Interviewer: How does a binder grip a surface where acidic and basic side chains, all comfortable in water, lie among hydrophobic ones? That is the problem at this site on bacterial ribosome-binding factor A.

The target sequence: MSKRPKMLASVVREVIAPVLRECPRACGVVAITEVEVSSDFSYATVYVSSLHELDLAMAFLEERLPQLKRALGQIRRRRIPELRFRKDPRAERGARLDALLG

The starting nanobody: QVQLQESGGGLVQPGGSLRLSCAASGFTDNIKLMSWVRQAPGEGREWVSSITVRGGKIYYADSVKGRFTIARDNVKNTLYLLMDSLKSDDTAVYYCARLTDDGGWVRSSWGQGTQVTVSS

Designer: The binding I describe has no experimental affinity data behind it; structures and outcomes alike are predictions. Numbering runs sequentially along each chain, without an antibody scheme. Each mutant is compared with the parent, meaning the best design so far.

Interviewer: The binder's CDR3 residue Asp101 forms a salt bridge with target Lys87, near target Asp55. Does it bind better with glutamate in place of Asp101?

Designer: No, predicted binding is about the same, so the parent stays. The longer acid keeps both the salt bridge and the like-charged neighbour.

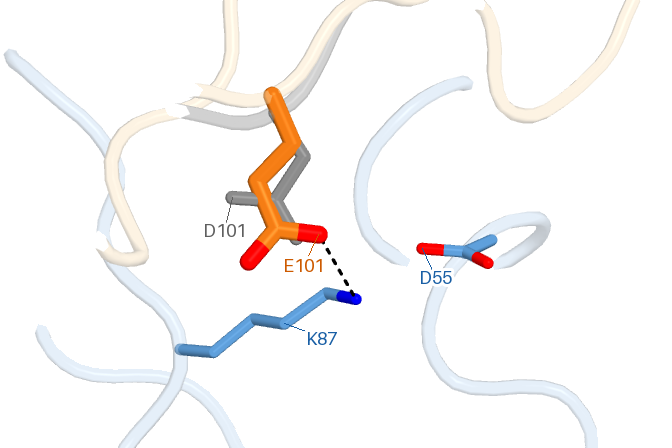
Glutamate in place of Asp101, with the old side chain gray, the new one orange, and target Asp55 and Lys87 blue. The close-ups each come from a single predicted structure, whose polar contacts are dashed; the discussion ignores those that don't recur across predictions.

Interviewer: In CDR1, Leu33 touches target Asp55 and Leu56. In CDR3, Leu99 meets target Asp55, Met58 and Ala59, while Arg107 grazes target Glu62. Suppose we had aspartate in place of Leu33, phenylalanine in place of Leu99 and lysine in place of Arg107. Would the binder be poorer?

Designer: Yes, far poorer in the prediction, with no reliable placement. Burying charge or adding bulk against the target helix could be responsible.

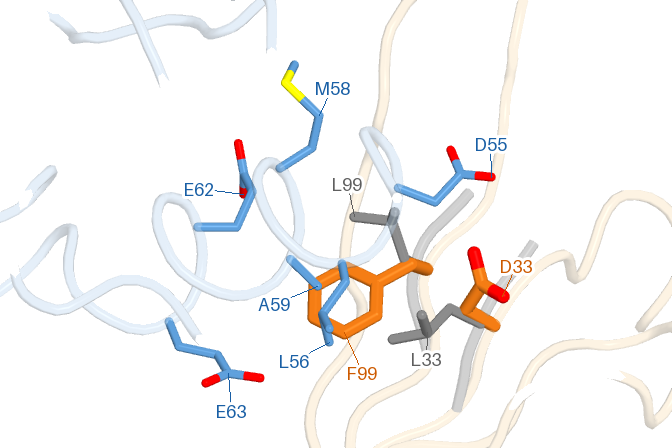
Phenylalanine in place of Leu99 and aspartate in place of Leu33, overlaid on the parent's pose near target Asp55, Leu56 and Met58.

Interviewer: Is a mutant with only threonine in place of Leu33 going to bind worse?

Designer: Yes, it is predicted to be far worse. Threonine only brushes target Asp55, Leu56 and Ala59, suggesting that leucine's hydrophobic reach matters.

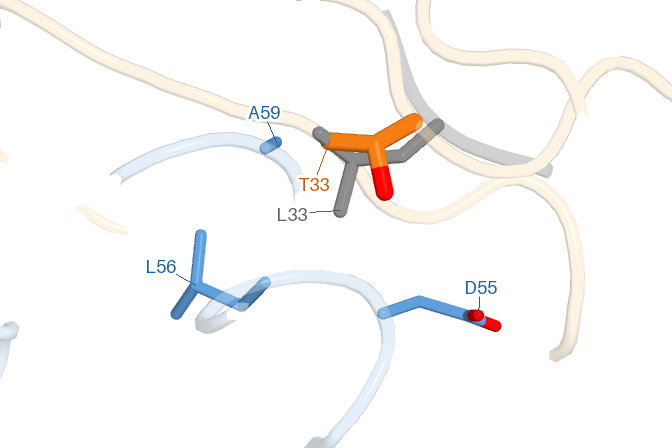
Threonine in place of Leu33, beside target Asp55, Leu56 and Ala59.

Interviewer: Does threonine in place of Arg107, at the fringe of target Glu62, favour binding or disfavour it?

Designer: Neither, the prediction suggests. Threonine's contact is just as marginal, so this side chain probably contributes little.

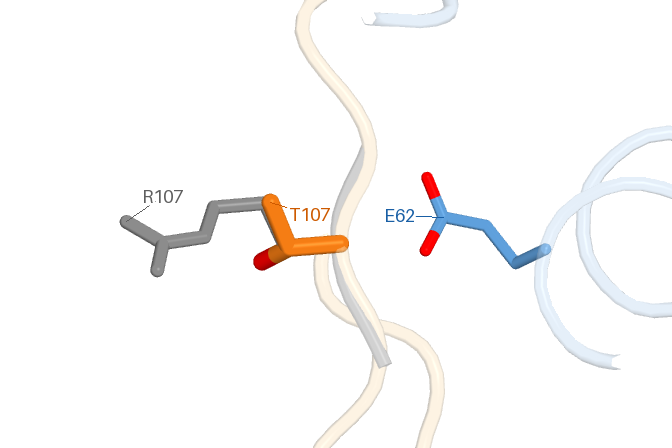
Threonine in place of Arg107, beside target Glu62.

Interviewer: CDR2's Ser50 grazes target Leu56, and CDR3's Val106 rests against target Met58, Phe85 and Lys87. Is binding better with aspartate in place of Ser50, isoleucine in place of Val106 and serine in place of Arg107?

Designer: No, it is computed to be far worse, and the binding arrangement is uncertain. An acid near target Leu56 or crowding at binder position 106 might explain it.

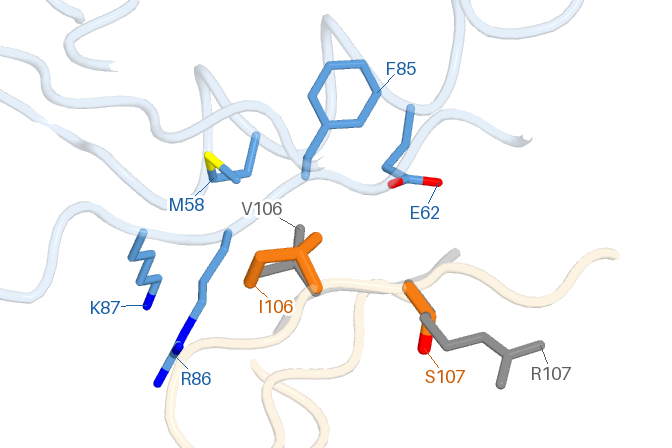
Isoleucine in place of Val106 and serine in place of Arg107, near target Met58, Glu62 and Phe85.

Interviewer: CDR3's Trp105 lies across target strand residues Thr45, Arg84 and Arg86. Would valine in place of Trp105 make a poorer binder?

Designer: No, about as good as before, by prediction. Valine keeps only the Arg86 contact, so the large ring seems dispensable.

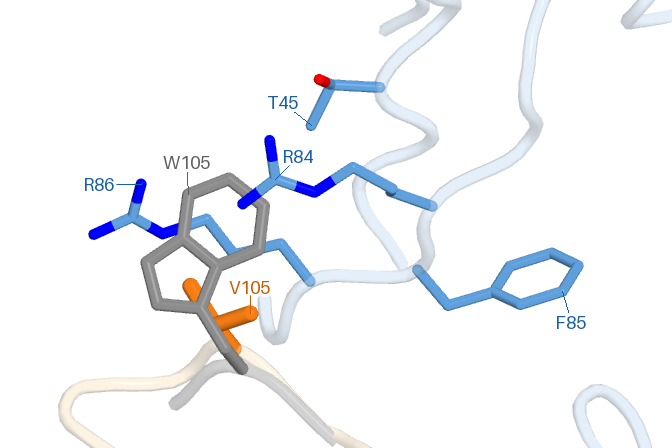
Valine in place of Trp105, near target Thr45, Arg84 and Arg86.

Interviewer: The backbone of CDR3's Ser108 hydrogen-bonds to target Glu62. Take histidine in place of Ser108 and, beside target Met58, arginine in place of Leu99 and asparagine in place of Val106. Will that mutant bind worse?

Designer: Yes, far worse as modelled, with no convincing complex. Making hydrophobic positions polar is a plausible cause, though no replacement is isolated.

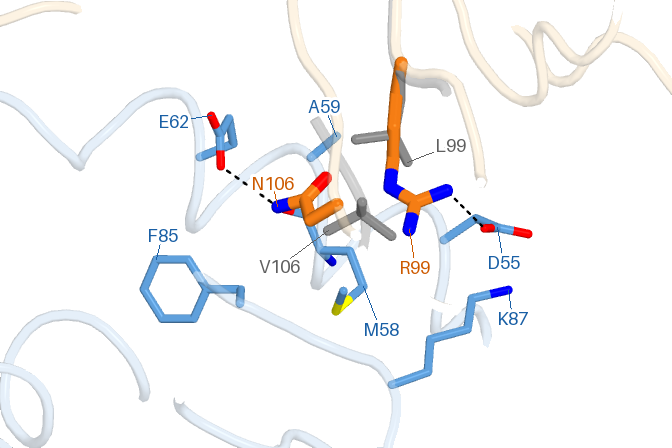
Arginine in place of Leu99 and asparagine in place of Val106, near target Asp55, Met58 and Phe85.

Interviewer: CDR1's Ser35 has no steady target contact. Does threonine in place of Ser35, with valine in place of Leu99 and proline in place of Trp105, favour binding or disfavour it?

Designer: It strongly disfavours predicted binding, leaving the docking unresolved. Valine may fall short of the helix, or proline may distort CDR3.

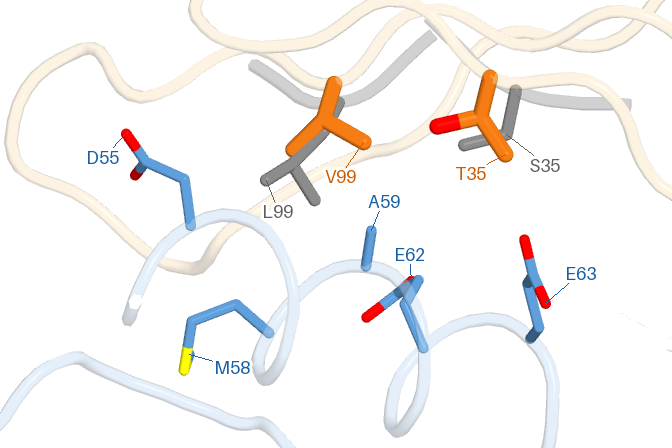
Valine in place of Leu99 and threonine in place of Ser35, near target Asp55, Met58 and Ala59.

Interviewer: CDR3's Gly104 shares a backbone hydrogen bond with target Lys87. Does the nanobody bind better with aspartate in place of Gly104?

Designer: No, the prediction is far worse, without a dependable pose despite the basic target residues nearby. The loop may need glycine's conformational freedom.

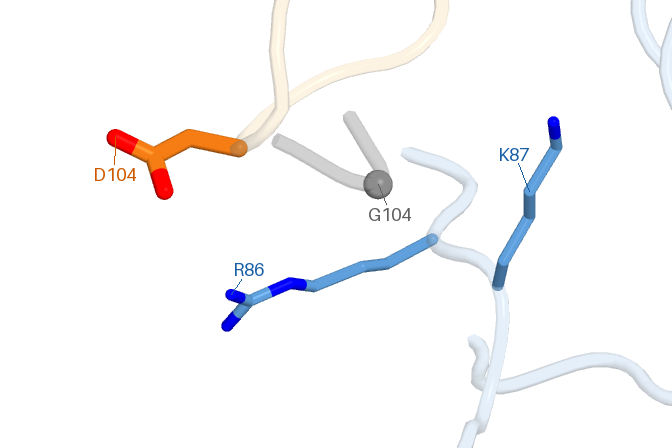
Aspartate in place of Gly104, overlaid on the parent's pose beside target Arg86 and Lys87.

Interviewer: Along the stretch touching target Arg86 and Lys87, suppose we had glutamine in place of Asp101, glutamate in place of Trp105 and histidine in place of Val106. Would the binder be poorer?

Designer: Yes, it is expected to be far poorer. Histidine still meets target Met58 and Lys87, but the Lys87 salt bridge disappears, as do the backbone hydrogen bonds from binder Gly103 and Gly104. Together, the replacements seem to loosen CDR3 from the strand.

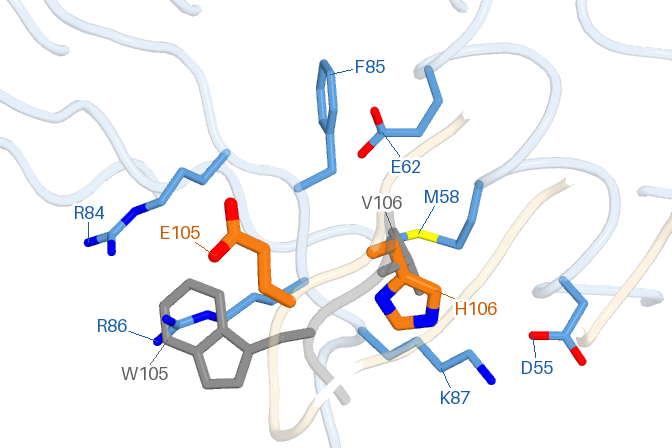
Histidine in place of Val106 and glutamate in place of Trp105, near target Met58, Arg86 and Lys87.

Interviewer: Is the mutant with leucine in place of Ser108, whose backbone bonds to target Glu62, going to bind worse?

Designer: No, it is predicted to bind better, and becomes the parent. The hydrogen bond gives way to packing against target Glu62 and Glu63, and binder Val106 also reaches Glu62. Leucine probably suits the nonpolar stems of these glutamates.

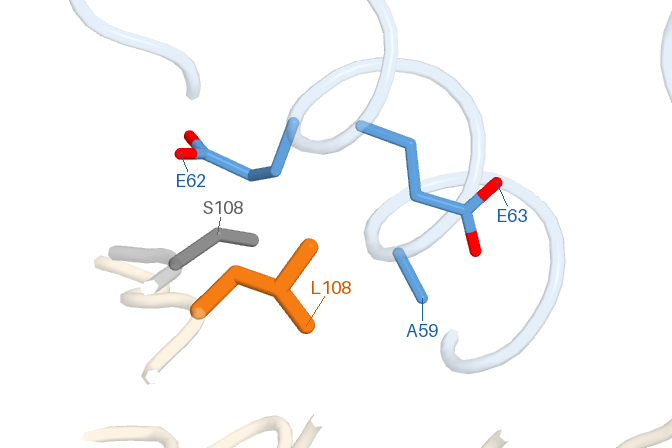
Leucine in place of Ser108, beside target Ala59, Glu62 and Glu63.

Interviewer: CDR1's Lys32 touches target Asp55, while Gly103's backbone and Trp105's ring meet target Arg86. Do arginine in place of Lys32, aspartate in place of Gly103 and tyrosine in place of Trp105 favour binding or disfavour it?

Designer: They favour it in the prediction, and all carry forward. Arg32 forms a salt bridge with target Asp55, though it approaches target Lys87. Asp103 keeps the backbone bond and adds a salt bridge to target Arg86, which Tyr105 touches. Binder Val106 gains a backbone hydrogen bond with target Phe85. Charge matching and strand pairing may both help, but the credit belongs to the set.

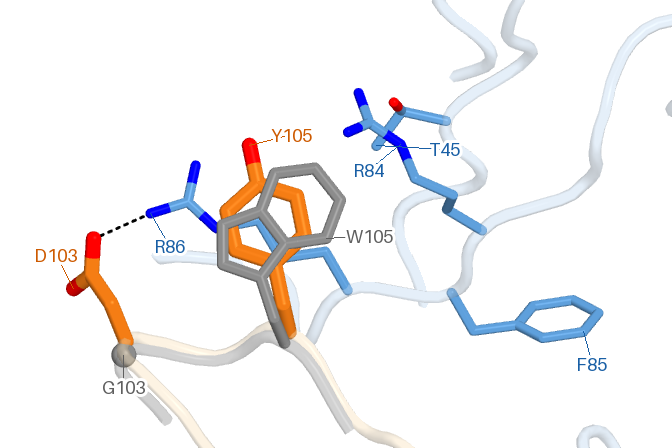
Tyrosine in place of Trp105 and aspartate in place of Gly103, near target Thr45, Arg84 and Arg86.

Interviewer: Does this new parent bind better with methionine in place of Tyr105, against target Arg86?

Designer: No, about the same as computed, so tyrosine stays. Methionine reaches target Arg84 too, but that extra contact apparently adds little.

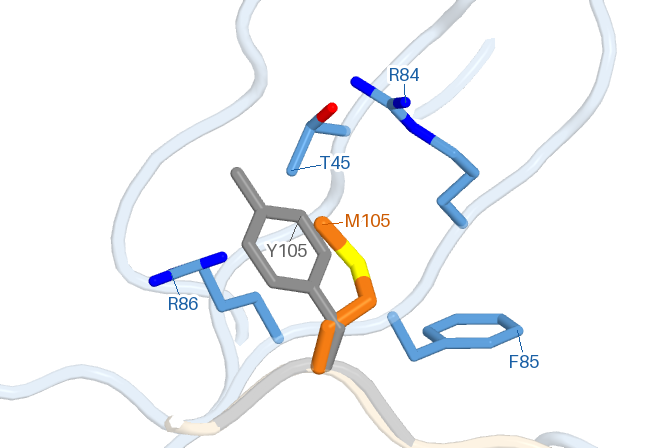
Methionine in place of Tyr105, near target Arg84 and Arg86.

Interviewer: Arg32 pairs with target Asp55, Tyr105 meets target Arg86, and Val106 spans helix and strand. Would tyrosine in place of Arg32, isoleucine in place of Tyr105 and glycine in place of Val106 make a poorer binder?

Designer: Yes, a far poorer one by prediction, with no trustworthy fit. Losing valine's packing or arginine's salt bridge could each contribute.

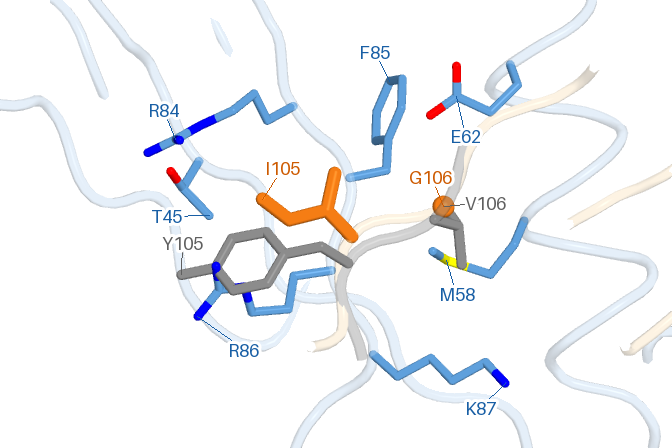
Glycine in place of Val106 and isoleucine in place of Tyr105, near target Met58, Phe85 and Arg86.

Interviewer: Will the mutant with tyrosine in place of Gly104, the backbone partner of target Lys87, bind worse?

Designer: Yes, modelled binding is worse. Tyrosine keeps that bond and touches target Arg86, Lys87, Pro89 and Glu92, so the contacts don't explain the loss. As with aspartate, a side chain here may strain the loop.

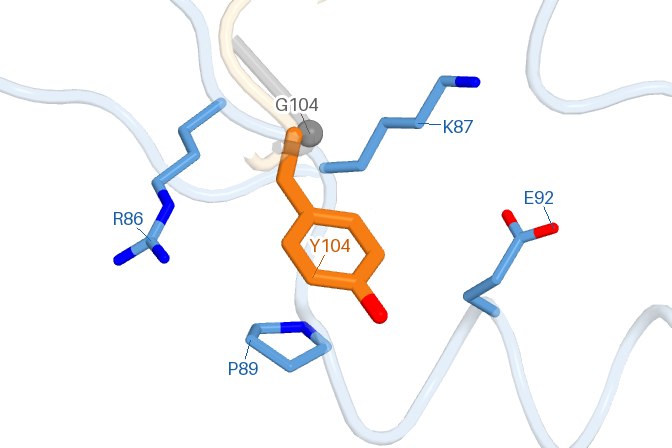
Tyrosine in place of Gly104, near target Arg86, Lys87, Pro89 and Glu92.

Interviewer: Does asparagine in place of Asp103, which pairs with target Arg86, favour binding or disfavour it?

Designer: Neither, it seems from the prediction, and aspartate stays. The backbone bond survives while the salt bridge goes, suggesting that this charge pair is dispensable.

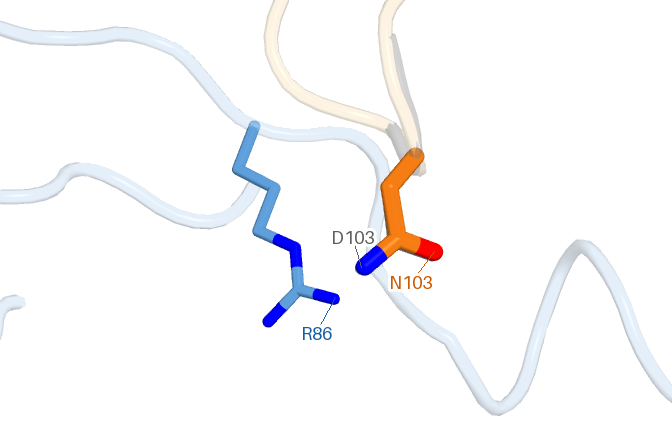
Asparagine in place of Asp103, beside target Arg86.

Interviewer: Is binding better with glutamate in place of Tyr105, which leans on that same arginine?

Designer: No, it is predicted to be worse. Glutamate forms a salt bridge with target Arg86, but binder Asp103 loses its own, and Val106 loses its backbone bond to target Phe85. The acids may compete, unsettling the strand pairing.

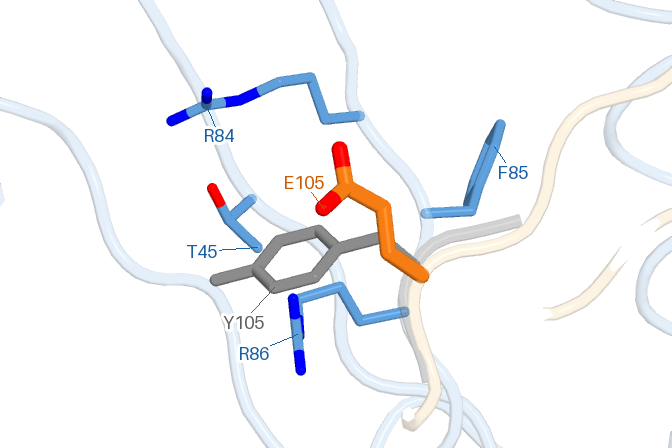
Glutamate in place of Tyr105, near target Arg84, Phe85 and Arg86.

Interviewer: Which design comes out best overall?

Designer: The one carrying Arg32, Asp103, Tyr105 and Leu108. It is predicted to bind far better than the start, with a confidently modelled interface.

Its sequence: QVQLQESGGGLVQPGGSLRLSCAASGFTDNIRLMSWVRQAPGEGREWVSSITVRGGKIYYADSVKGRFTIARDNVKNTLYLLMDSLKSDDTAVYYCARLTDDDGYVRLSWGQGTQVTVSS

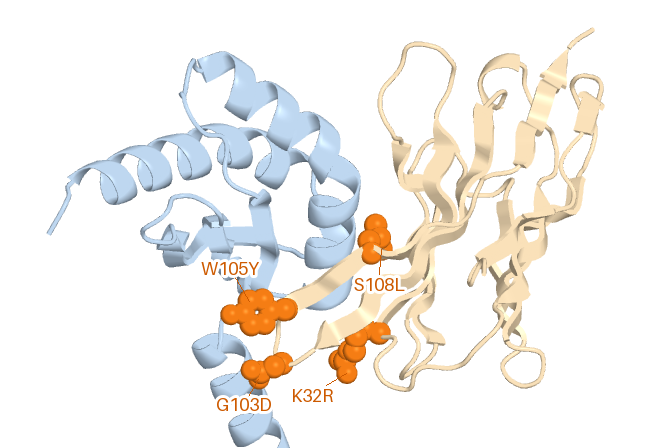
The whole final complex, with the target pale blue, the binder pale orange, and side chains that differ from the start as orange spheres.

Interviewer: So what does this target want from a binder?

Designer: The predictions favour hydrophobic packing along its acidic helix, most clearly from binder Leu33 and Leu108. Leu99 and Val106 look worth keeping too, although they change only alongside other residues. Binder Arg45, Trp47, Lys57 and Tyr59 supply further contacts, but go untested.

Along the target strand from Phe85 to Lys87, the predictions favour backbone hydrogen bonds from CDR3, with glycine at binder position 104. Arg32 suits target Asp55, though its own contribution is unknown. Elsewhere the binder has latitude: either acid at 101, aspartate or asparagine at 103, several hydrophobic or aromatic residues at 105, and arginine or threonine at 107.

They argue against a short polar residue at 33, a side chain at 104 and glutamate at 105. An added salt bridge is no guarantee of better predicted binding when packing or backbone pairing is lost with it.